A tryptophan flanked by two arginines sits on a strand at this site of a Xanthomonadaceae membrane protein, shown here as what may be a single domain. The binder is an antibody Fv. Every structure and binding effect below is computed, not measured.

Target: MAVAEAESASAAPDAATEADYRQSVSKALAKTPGVIRGIWQTQLTLVIDRSGDDAQVWPRICKEVERYPSLRTVRIQLNPRPDHDEPVRWRQCRTF

Starting design: VH: EVKLVESGGDLVKPGGSLKLSCAASGFTLSDHGMSWVRQTPDKRLEWVATIDDENDLTYYPDSVKGRFTISRDNAKNTLYLQIDSLKSEDTAIYFCARGMDRSGKPYWGQGTSVTVSS VL: DIVMTQSPATLSVTPGDRVSLSCRASQTVYRQLHWYQQKSHESPRLLIKFATKLASGIPSRFSGSGSGSDFTLSINSVEPEDVGVYYCQNTNTPQLTFGGGTKLEIK

This is the structural model for those sequences.
């Protein structure tokens, strides 16, 4: 068997494994103080509903997302706090 | 006083290129999300580009994707729009805009006119 | 991309009339919907932010209502200076889409 097949299989997660990572992040975010929920709108966009302000929640969100290297550059839509009239924010934890 | 001044609009033939500038004063451009919005001769407003304030993420509608590039030079406090492969439907007045942010107040420039004519 | 649909395209009114302008989004934008007014030879001016909040310096005859996907701009007594084109804008997606506009005219 060629060594390349084993290296290719171990080099990048498959789609099912990536889906598990996304589910793990959503579960963790639902238990994160100041975060109401994290829902994956697409494989590349995570939508956050939150009750805490940006300074409180952003580090906590990124702690969970960055647990998985393949997710650390996803786009995060940070929705306004309930009943607050403030902009939706678009951010990334890492740019690379 | 916050000001946005666009320049670089011109008469250009189809297939040509043009680079628009937006000089910002009264604020630090890199602290805000910035956009280009065009107004076509039929008076429609069309958003054509955004660059965010955090990571310089850029966004475009499908109609201009691959042809338009938004960028900024923070040292010059200036926003740019590179417009390539110009088409007649790109004829418009192009506005530079600071989006609604934590301050809650958007700002628009006066616009610069681009005409694409064969 | 999200589509913002405004109706009517043109609205001809008499001063003092109460008018309503419609904006419909192809998907929910929650309250991330803003209304602009553009008079001839001017840049657009913010009227209503976040669907219902009057922008600074805007007369109280303007009001906004709605959430989700159906929005209304109301003018409870139109004045001659209100002539212009009115646009709604979505900011719930990175695609900051405008509606096609409603032109307000005086008969």
């Amino acid at each position: 068997m060629a060594v390349a097949e084993a290296e290719s299989a171990s080099a990048a997660p498959d789609a099912a494994t990536e889906a598990d990572y996304r589910q793990s992040v959503s579960k963790a975010l639902a238990k994160t103080p100041g975060v109401i929920r994290g829902i994956w709108q697409t494989q590349l966009t995570l939508v956050i509903d939150r009750s805490g302000d940006d300074a409180q929640v952003w580090p906590r969100i990124c702690k969970e997302v960055e647990r998985y290297p393949s997710l650390r550059t996803v786009r995060i839509q940070l929705n306004p706090r309930p009943d607050h009239d403030e902009p939706v924010r678009w951010r990334q934890c890492r740019t690379f | 006083e916050v000001k946005l001044v666009e320049s670089g609009g011109d008469l250009v033939k189809p297939g040509g290129s043009l680079k628009l500038s937006c000089a910002a004063s009264g604020f630090t451009l890199s602290d805000h999300g910035m956009s280009w919005v065009r107004q076509t001769p039929d008076k429609r407003l069309e958003w054509v580009a955004t660059i965010d304030d955090e990571n310089d993420l850029t966004y475009y509608p499908d109609s201009v994707k691959g042809r338009f590039t938004i960028s900024r030079d923070n040292a010059k406090n200036t926003l740019y729009l590179q417009i390539d492969s110009l088409k007649s439907e790109d004829t418009a007045i192009y506005f530079c805009a600071r989006g609604m942010d934590r301050s809650g107040k958007p700002y628009w420039g006066q616009g610069t006119s681009v005409t694409v004519s064969s | 991309d999200i589509v913002m649909t405004q109706s009517p395209a043109t609205l001809s009114v008499t001063p003092g009339d109460r008018v309503s302008l419609s904006c419909r989004a192809s998907q929910t934008v929650y309250r991330q919907l803003h209304w602009y007014q553009q008079k001839s030879h001017e840049s657009p001016r913010l009227l209503i932010k976040f669907a219902t909040k009057l922008a600074s310096g805007i007369p109280s005859r303007f009001s906004g209502s709605g959430s989700g996907s159906d929005f209304t701009l109301s003018i409870n007594s139109v004045e001659p200076e209100d002539v212009g084109v009115y646009y709604c804008q979505n900011t719930n997606t990175p695609q900051l889409t405008f509606g096609g506009g409603t032109k307000l005219e005086i008969k």

Numbering runs sequentially along each chain. Each mutant is built on and compared with the working design, the best so far.

## Light-chain 53

Q: What does light-chain K53F, in CDR-L2, do?

A: It is predicted to diminish binding. The lysine forms a salt bridge with the target's loop residue D85, which phenylalanine cannot do. The mutant yields no reliable pose, so its contacts are unknown.

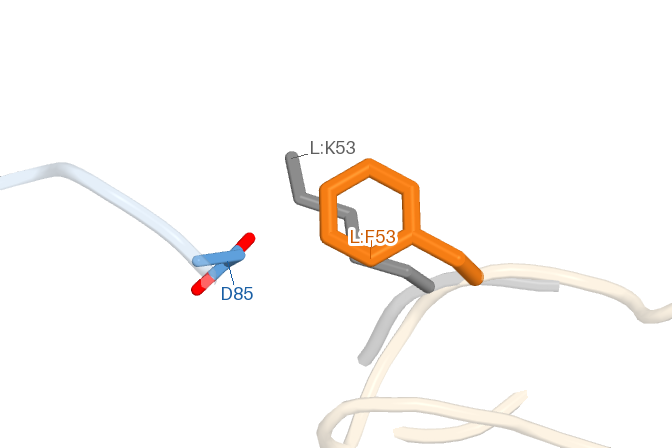
Light-chain K53F near target D85, overlaid on the working design's pose, with the old side chain gray, the new orange and target residues blue. These views use one predicted model apiece and draw its polar contacts as dashes; the text counts only contacts that most of the models share.

## Light-chain 31

Q: How does light-chain R31S, in CDR-L1, fare?

A: Predicted binding diminishes, and the pose is uncertain. The arginine only grazes the target's D85, but its positive charge may suit that acidic loop better than a short, neutral serine.

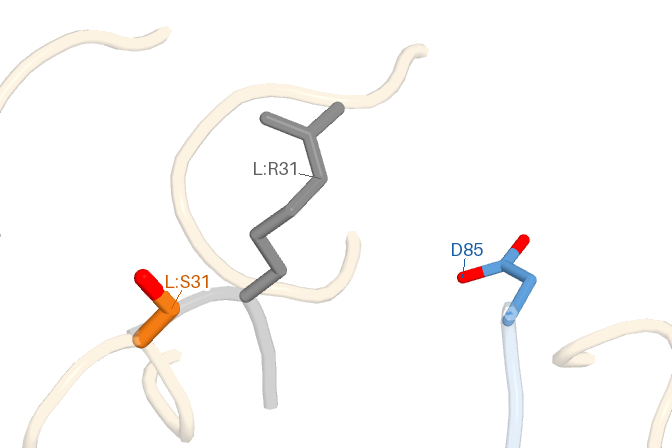
Light-chain R31S near target D85.

## Heavy-chain 52, light-chain 91

Q: What follows from heavy-chain D52G with light-chain T91Q?

A: The pair is predicted to diminish binding. The original residues, in CDR-H2 and CDR-L3, just brush the target's W90 and V88, respectively. With no dependable pose, these faint contacts cannot explain the result.

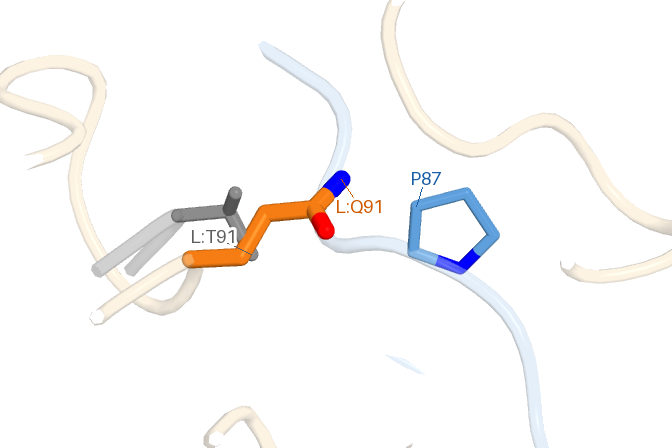
Light-chain T91Q near target P87.

## Heavy-chain 57, 59, 101, light-chain 94

Q: What about heavy-chain L57V, Y59H and D101R with light-chain P94L?

A: Binding is expected to diminish, and the mutant cannot be placed reliably. Beforehand, heavy-chain L57 rests against the target's R75 and Q92, Y59 hydrogen-bonds to target R75, and D101 grazes target P87. Light-chain P94 lies against target W90. Any of these replacements could be responsible.

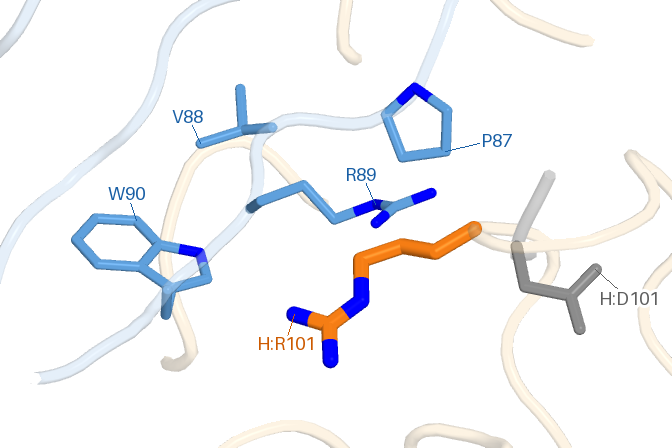
Heavy-chain D101R near target P87, V88, R89 and W90, overlaid on the working design's pose.

## Light-chain 93, 94

Q: What happens with light-chain T93S and P94A, in CDR-L3?

A: Together they are predicted to diminish binding. The threonine skims the target's W90 and the proline rests on it. Shrinking both may cover that ring less well, though no trustworthy pose confirms this.

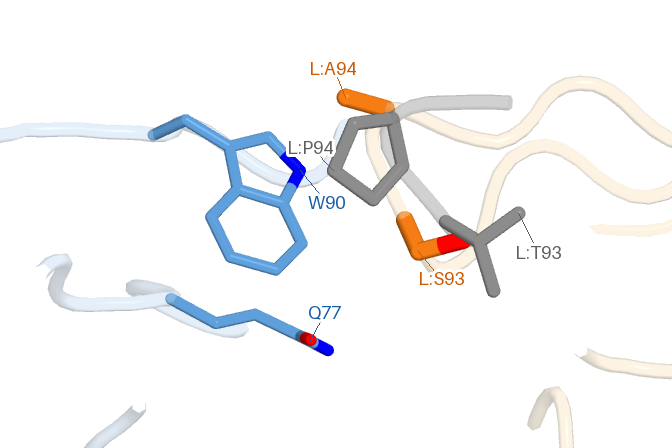
Light-chain P94A and T93S near target Q77 and W90.

## Heavy-chain 55, 57, 59, light-chain 32

Q: How do heavy-chain N55G, L57E and Y59H fare with light-chain Q32N?

A: Modelled binding diminishes, with the pose unresolved. Heavy-chain N55 and light-chain Q32 originally hydrogen-bond to the target backbone at Q92 and E86, respectively. Glycine has no side chain to do so, and asparagine may fall short. Both heavy-chain residues against target R75 change too, so the cause is unclear.

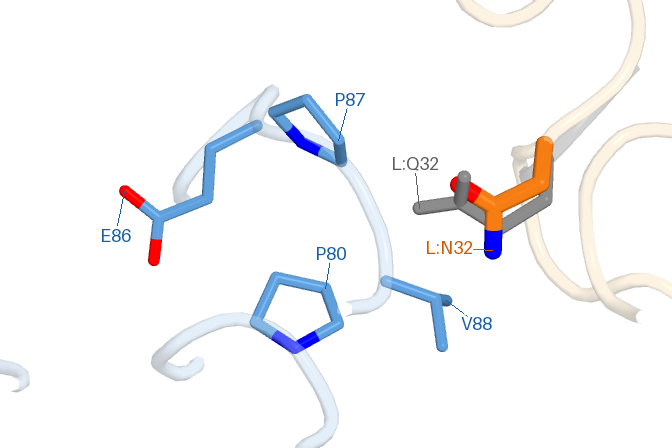
Light-chain Q32N near target P80, E86, P87 and V88, overlaid on the working design's pose.

## Light-chain 92

Q: What does light-chain N92Y, in CDR-L3, do?

A: It is predicted to boost binding and is carried forward. The asparagine only brushes the target's Q77, V88 and W90, whereas tyrosine settles against V88. Its broad ring probably makes a better partner for that nonpolar side chain.

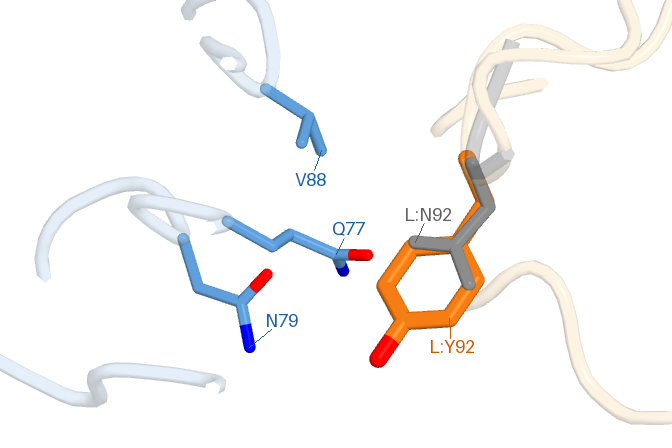
Light-chain N92Y near target Q77, N79 and V88.

## Heavy-chain 57, 59, light-chain 50, 92

Q: What follows from heavy-chain L57I and Y59Q with light-chain F50Y and Y92V?

A: The set is predicted to diminish binding and gives no credible pose. All the replaced residues touch the target: heavy-chain L57 at R91 and Q92, heavy-chain Y59 at R75, light-chain F50 at D85 and E86, and light-chain Y92 at V88. Losing aromatic rings may matter, but no replacement is isolated.

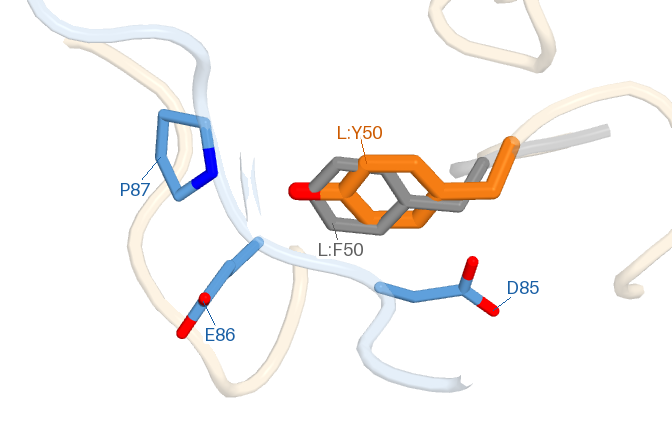
Light-chain F50Y near target D85, E86 and P87.

## Light-chain 30

Q: How does light-chain Y30R, in CDR-L1, fare?

A: Predicted binding gets a boost, and R30 joins the working design. The tyrosine has no lasting target contact, while arginine forms a salt bridge with the target's D49, the likely source of the gain. The backbones of heavy-chain T58 and light-chain Y92 also gain hydrogen bonds to target R75 and Q77, respectively, though the Y92 ring leaves target V88.

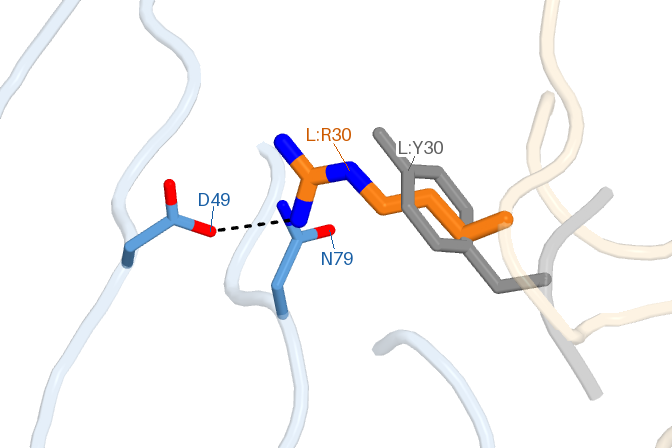
Light-chain Y30R near target D49 and N79.

## Heavy-chain 52, 106, light-chain 91, 96

Q: What about heavy-chain D52I and P106V with light-chain T91V and L96K?

A: The combination is predicted to boost binding, and all four are kept. Heavy-chain I52 and light-chain K96 press against the target's W90, which their predecessors only graze. Their hydrocarbon portions plausibly suit its ring, although neither is tested alone. Light-chain 91 stays marginal, and heavy-chain 106 makes no steady contact.

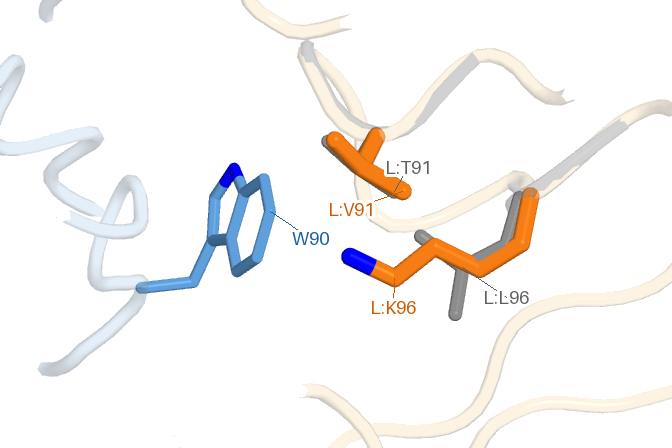
Light-chain T91V and L96K near target W90.

## Heavy-chain 54

Q: What does heavy-chain E54H, in CDR-H2, do?

A: It is predicted to diminish binding sharply. Glutamate hydrogen-bonds to the target's T95, while histidine leans on target R91 instead. Heavy-chain D53 gains a salt bridge with target R89, but heavy-chain N55 leaves target T95 and heavy-chain Y59 loses its hydrogen bond to target R75. An acid seems better suited to this arginine-rich strand.

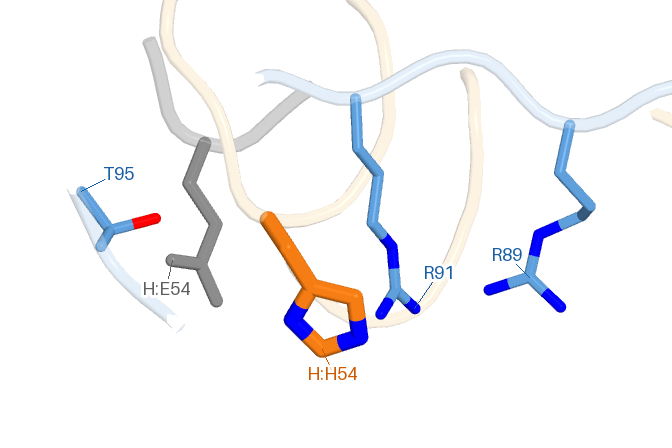
Heavy-chain E54H near target R89, R91 and T95.

## Heavy-chain 99, light-chain 94

Q: What happens with heavy-chain G99D and light-chain P94A?

A: A boost in binding is predicted, and both are carried forward. Alanine lies against the target's W90 as proline does, and position 99, in CDR-H3, makes no steady contact either way. The benefit may be indirect: heavy-chain E54 gains a salt bridge with target R89, and heavy-chain R102 no longer sits near the like-charged target R81. Heavy-chain Y59 loses its hydrogen bond to target R75. P94A also appears in an earlier, lower-ranked pair, so its own contribution is unclear.

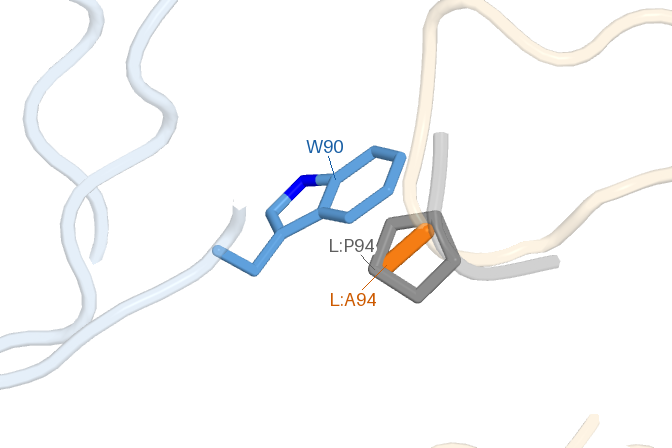
Light-chain P94A near target W90.

## Heavy-chain 59, light-chain 92

Q: How does heavy-chain Y59W fare with light-chain Y92R?

A: Computed binding diminishes greatly. Tryptophan keeps the contact with target R75 and adds one with target W90. Arginine retains the backbone bond to target Q77 but loses the tyrosine's current hydrogen bond and close fit to target N79. Heavy-chain E54 also loses its salt bridges, and heavy-chain N55 its bond to target Q92. Either replacement could be the cause.

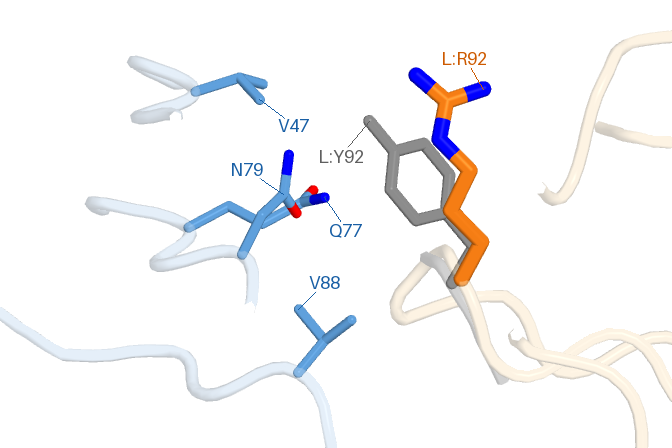
Light-chain Y92R near target V47, Q77, N79 and V88.

## Light-chain 92 again

Q: What does light-chain Y92I do?

A: It is predicted to diminish binding. The backbone bond to target Q77 survives, but isoleucine, lacking a ring and hydroxyl, gives up target N79. Heavy-chain E54 and N55 lose their bonds to target R91 and Q92, suggesting that the tyrosine helps seat the wider interface.

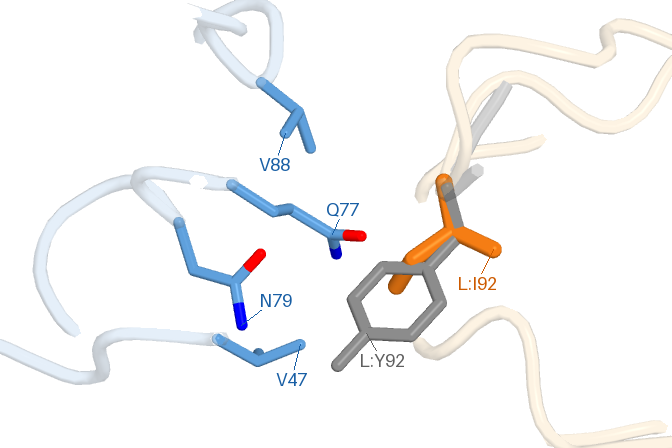
Light-chain Y92I near target V47, Q77, N79 and V88.

## Heavy-chain 59

Q: What follows from heavy-chain Y59K, in CDR-H2?

A: Binding is expected to diminish steeply. Lysine still lies along the target's R75, but brings a positive charge that probably repels it. The heavy-chain T58 backbone bond to that arginine disappears, as does the close fit of light-chain Y92 to target N79.

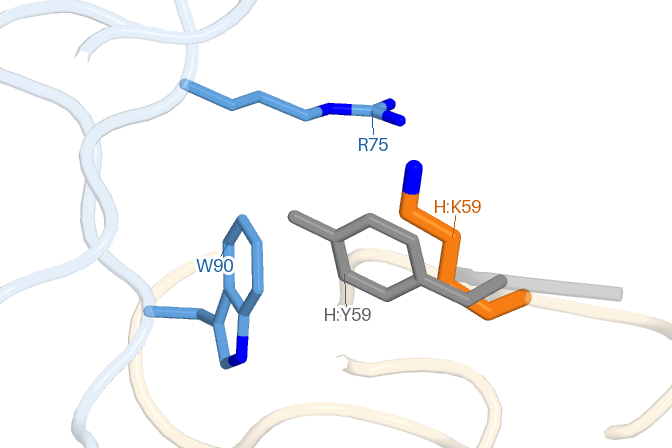
Heavy-chain Y59K near target R75 and W90.

## Light-chain 93

Q: How does light-chain T93E, in CDR-L3, fare?

A: The prediction is for diminished binding. Threonine lightly touches the target's Q77 and W90, whereas glutamate hydrogen-bonds to target Q41. The contacts do not explain the decline.

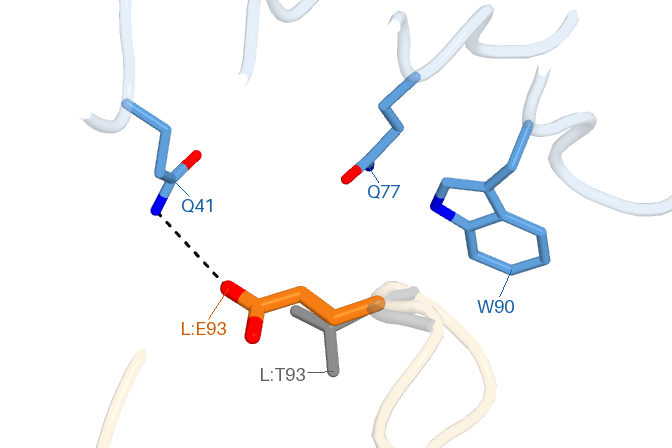
Light-chain T93E near target Q41, Q77 and W90.

## Heavy-chain 54, 57, 101, light-chain 92

Q: What about heavy-chain E54D, L57W and D101G with light-chain Y92F?

A: They are predicted to diminish binding markedly. The shorter acid keeps target R91 but misses R89. Tryptophan touches target Q92 but loses the leucine's contacts with R75 and R91, while position 101 still just skims target P87. Phenylalanine rests on target N79 and V88 but has no hydroxyl for hydrogen bonding. Heavy-chain Y59 regains its bond to target R75, yet heavy-chain N55 and T58 lose their hydrogen bonds. No single replacement can be blamed.

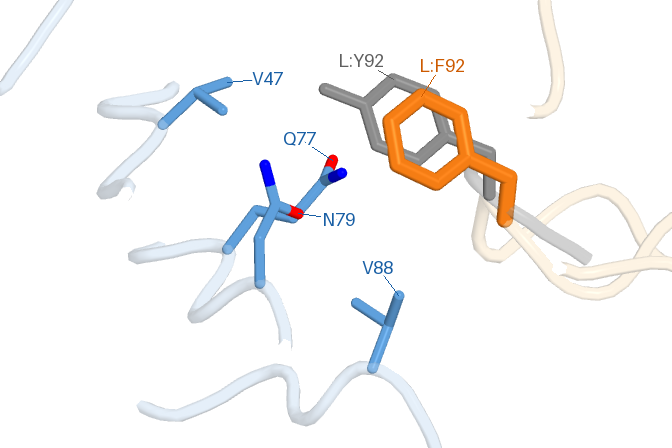
Light-chain Y92F near target V47, Q77, N79 and V88.

## Heavy-chain 59 again

Q: What does heavy-chain Y59Q do?

A: Predicted binding diminishes. Glutamine only brushes the target's R75 and W90, and a new contact between heavy-chain L57 and target W90 does not compensate. Tyrosine's flat ring probably supports the arginine better.

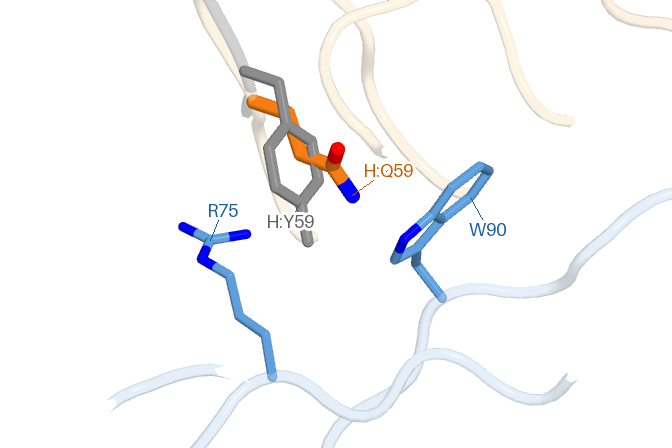
Heavy-chain Y59Q near target R75 and W90.

## What this target wants

The best design carries heavy-chain D52I, G99D and P106V with light-chain Y30R, T91V, N92Y, P94A and L96K. It has a confidently modelled interface and is predicted to bind far better than the start.

Final design: VH: EVKLVESGGDLVKPGGSLKLSCAASGFTLSDHGMSWVRQTPDKRLEWVATIIDENDLTYYPDSVKGRFTISRDNAKNTLYLQIDSLKSEDTAIYFCARDMDRSGKVYWGQGTSVTVSS VL: DIVMTQSPATLSVTPGDRVSLSCRASQTVRRQLHWYQQKSHESPRLLIKFATKLASGIPSRFSGSGSGSDFTLSINSVEPEDVGVYYCQNVYTAQKTFGGGTKLEIK

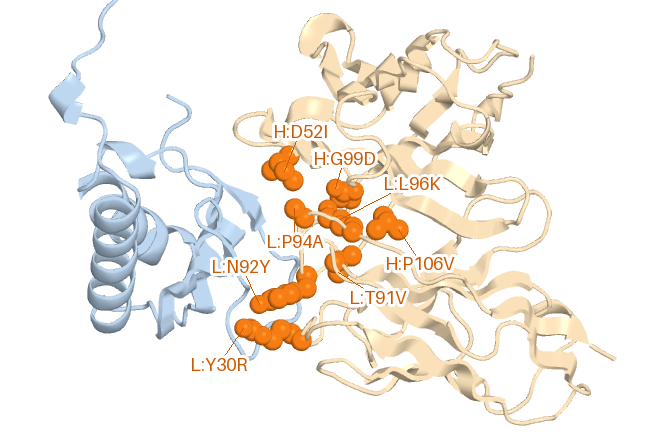
The whole final complex, with the target pale blue, the binder pale orange and side chains that differ from the start as orange spheres.

The predictions favor hydrocarbon surface around the target's W90, supplied by heavy-chain I52, light-chain A94 and the stem of light-chain K96. They also favor matched charges: light-chain R30 for target D49, light-chain R31 and K53 for target D85, and heavy-chain E54 for target R89 and R91.

Tyrosine is preferred at light-chain 92, where it fits against and hydrogen-bonds to target N79, and at heavy-chain 59, beside target R75. Heavy-chain L57 and light-chain F50 add close contact, and heavy-chain N55 and light-chain Q32 bond to the target backbone, though these four are changed only in groups.

The predictions argue against a positive charge at heavy-chain 59, glutamate at light-chain 93, losing either tyrosine, and removing the charges that face the target's acidic loop and arginine-rich strand.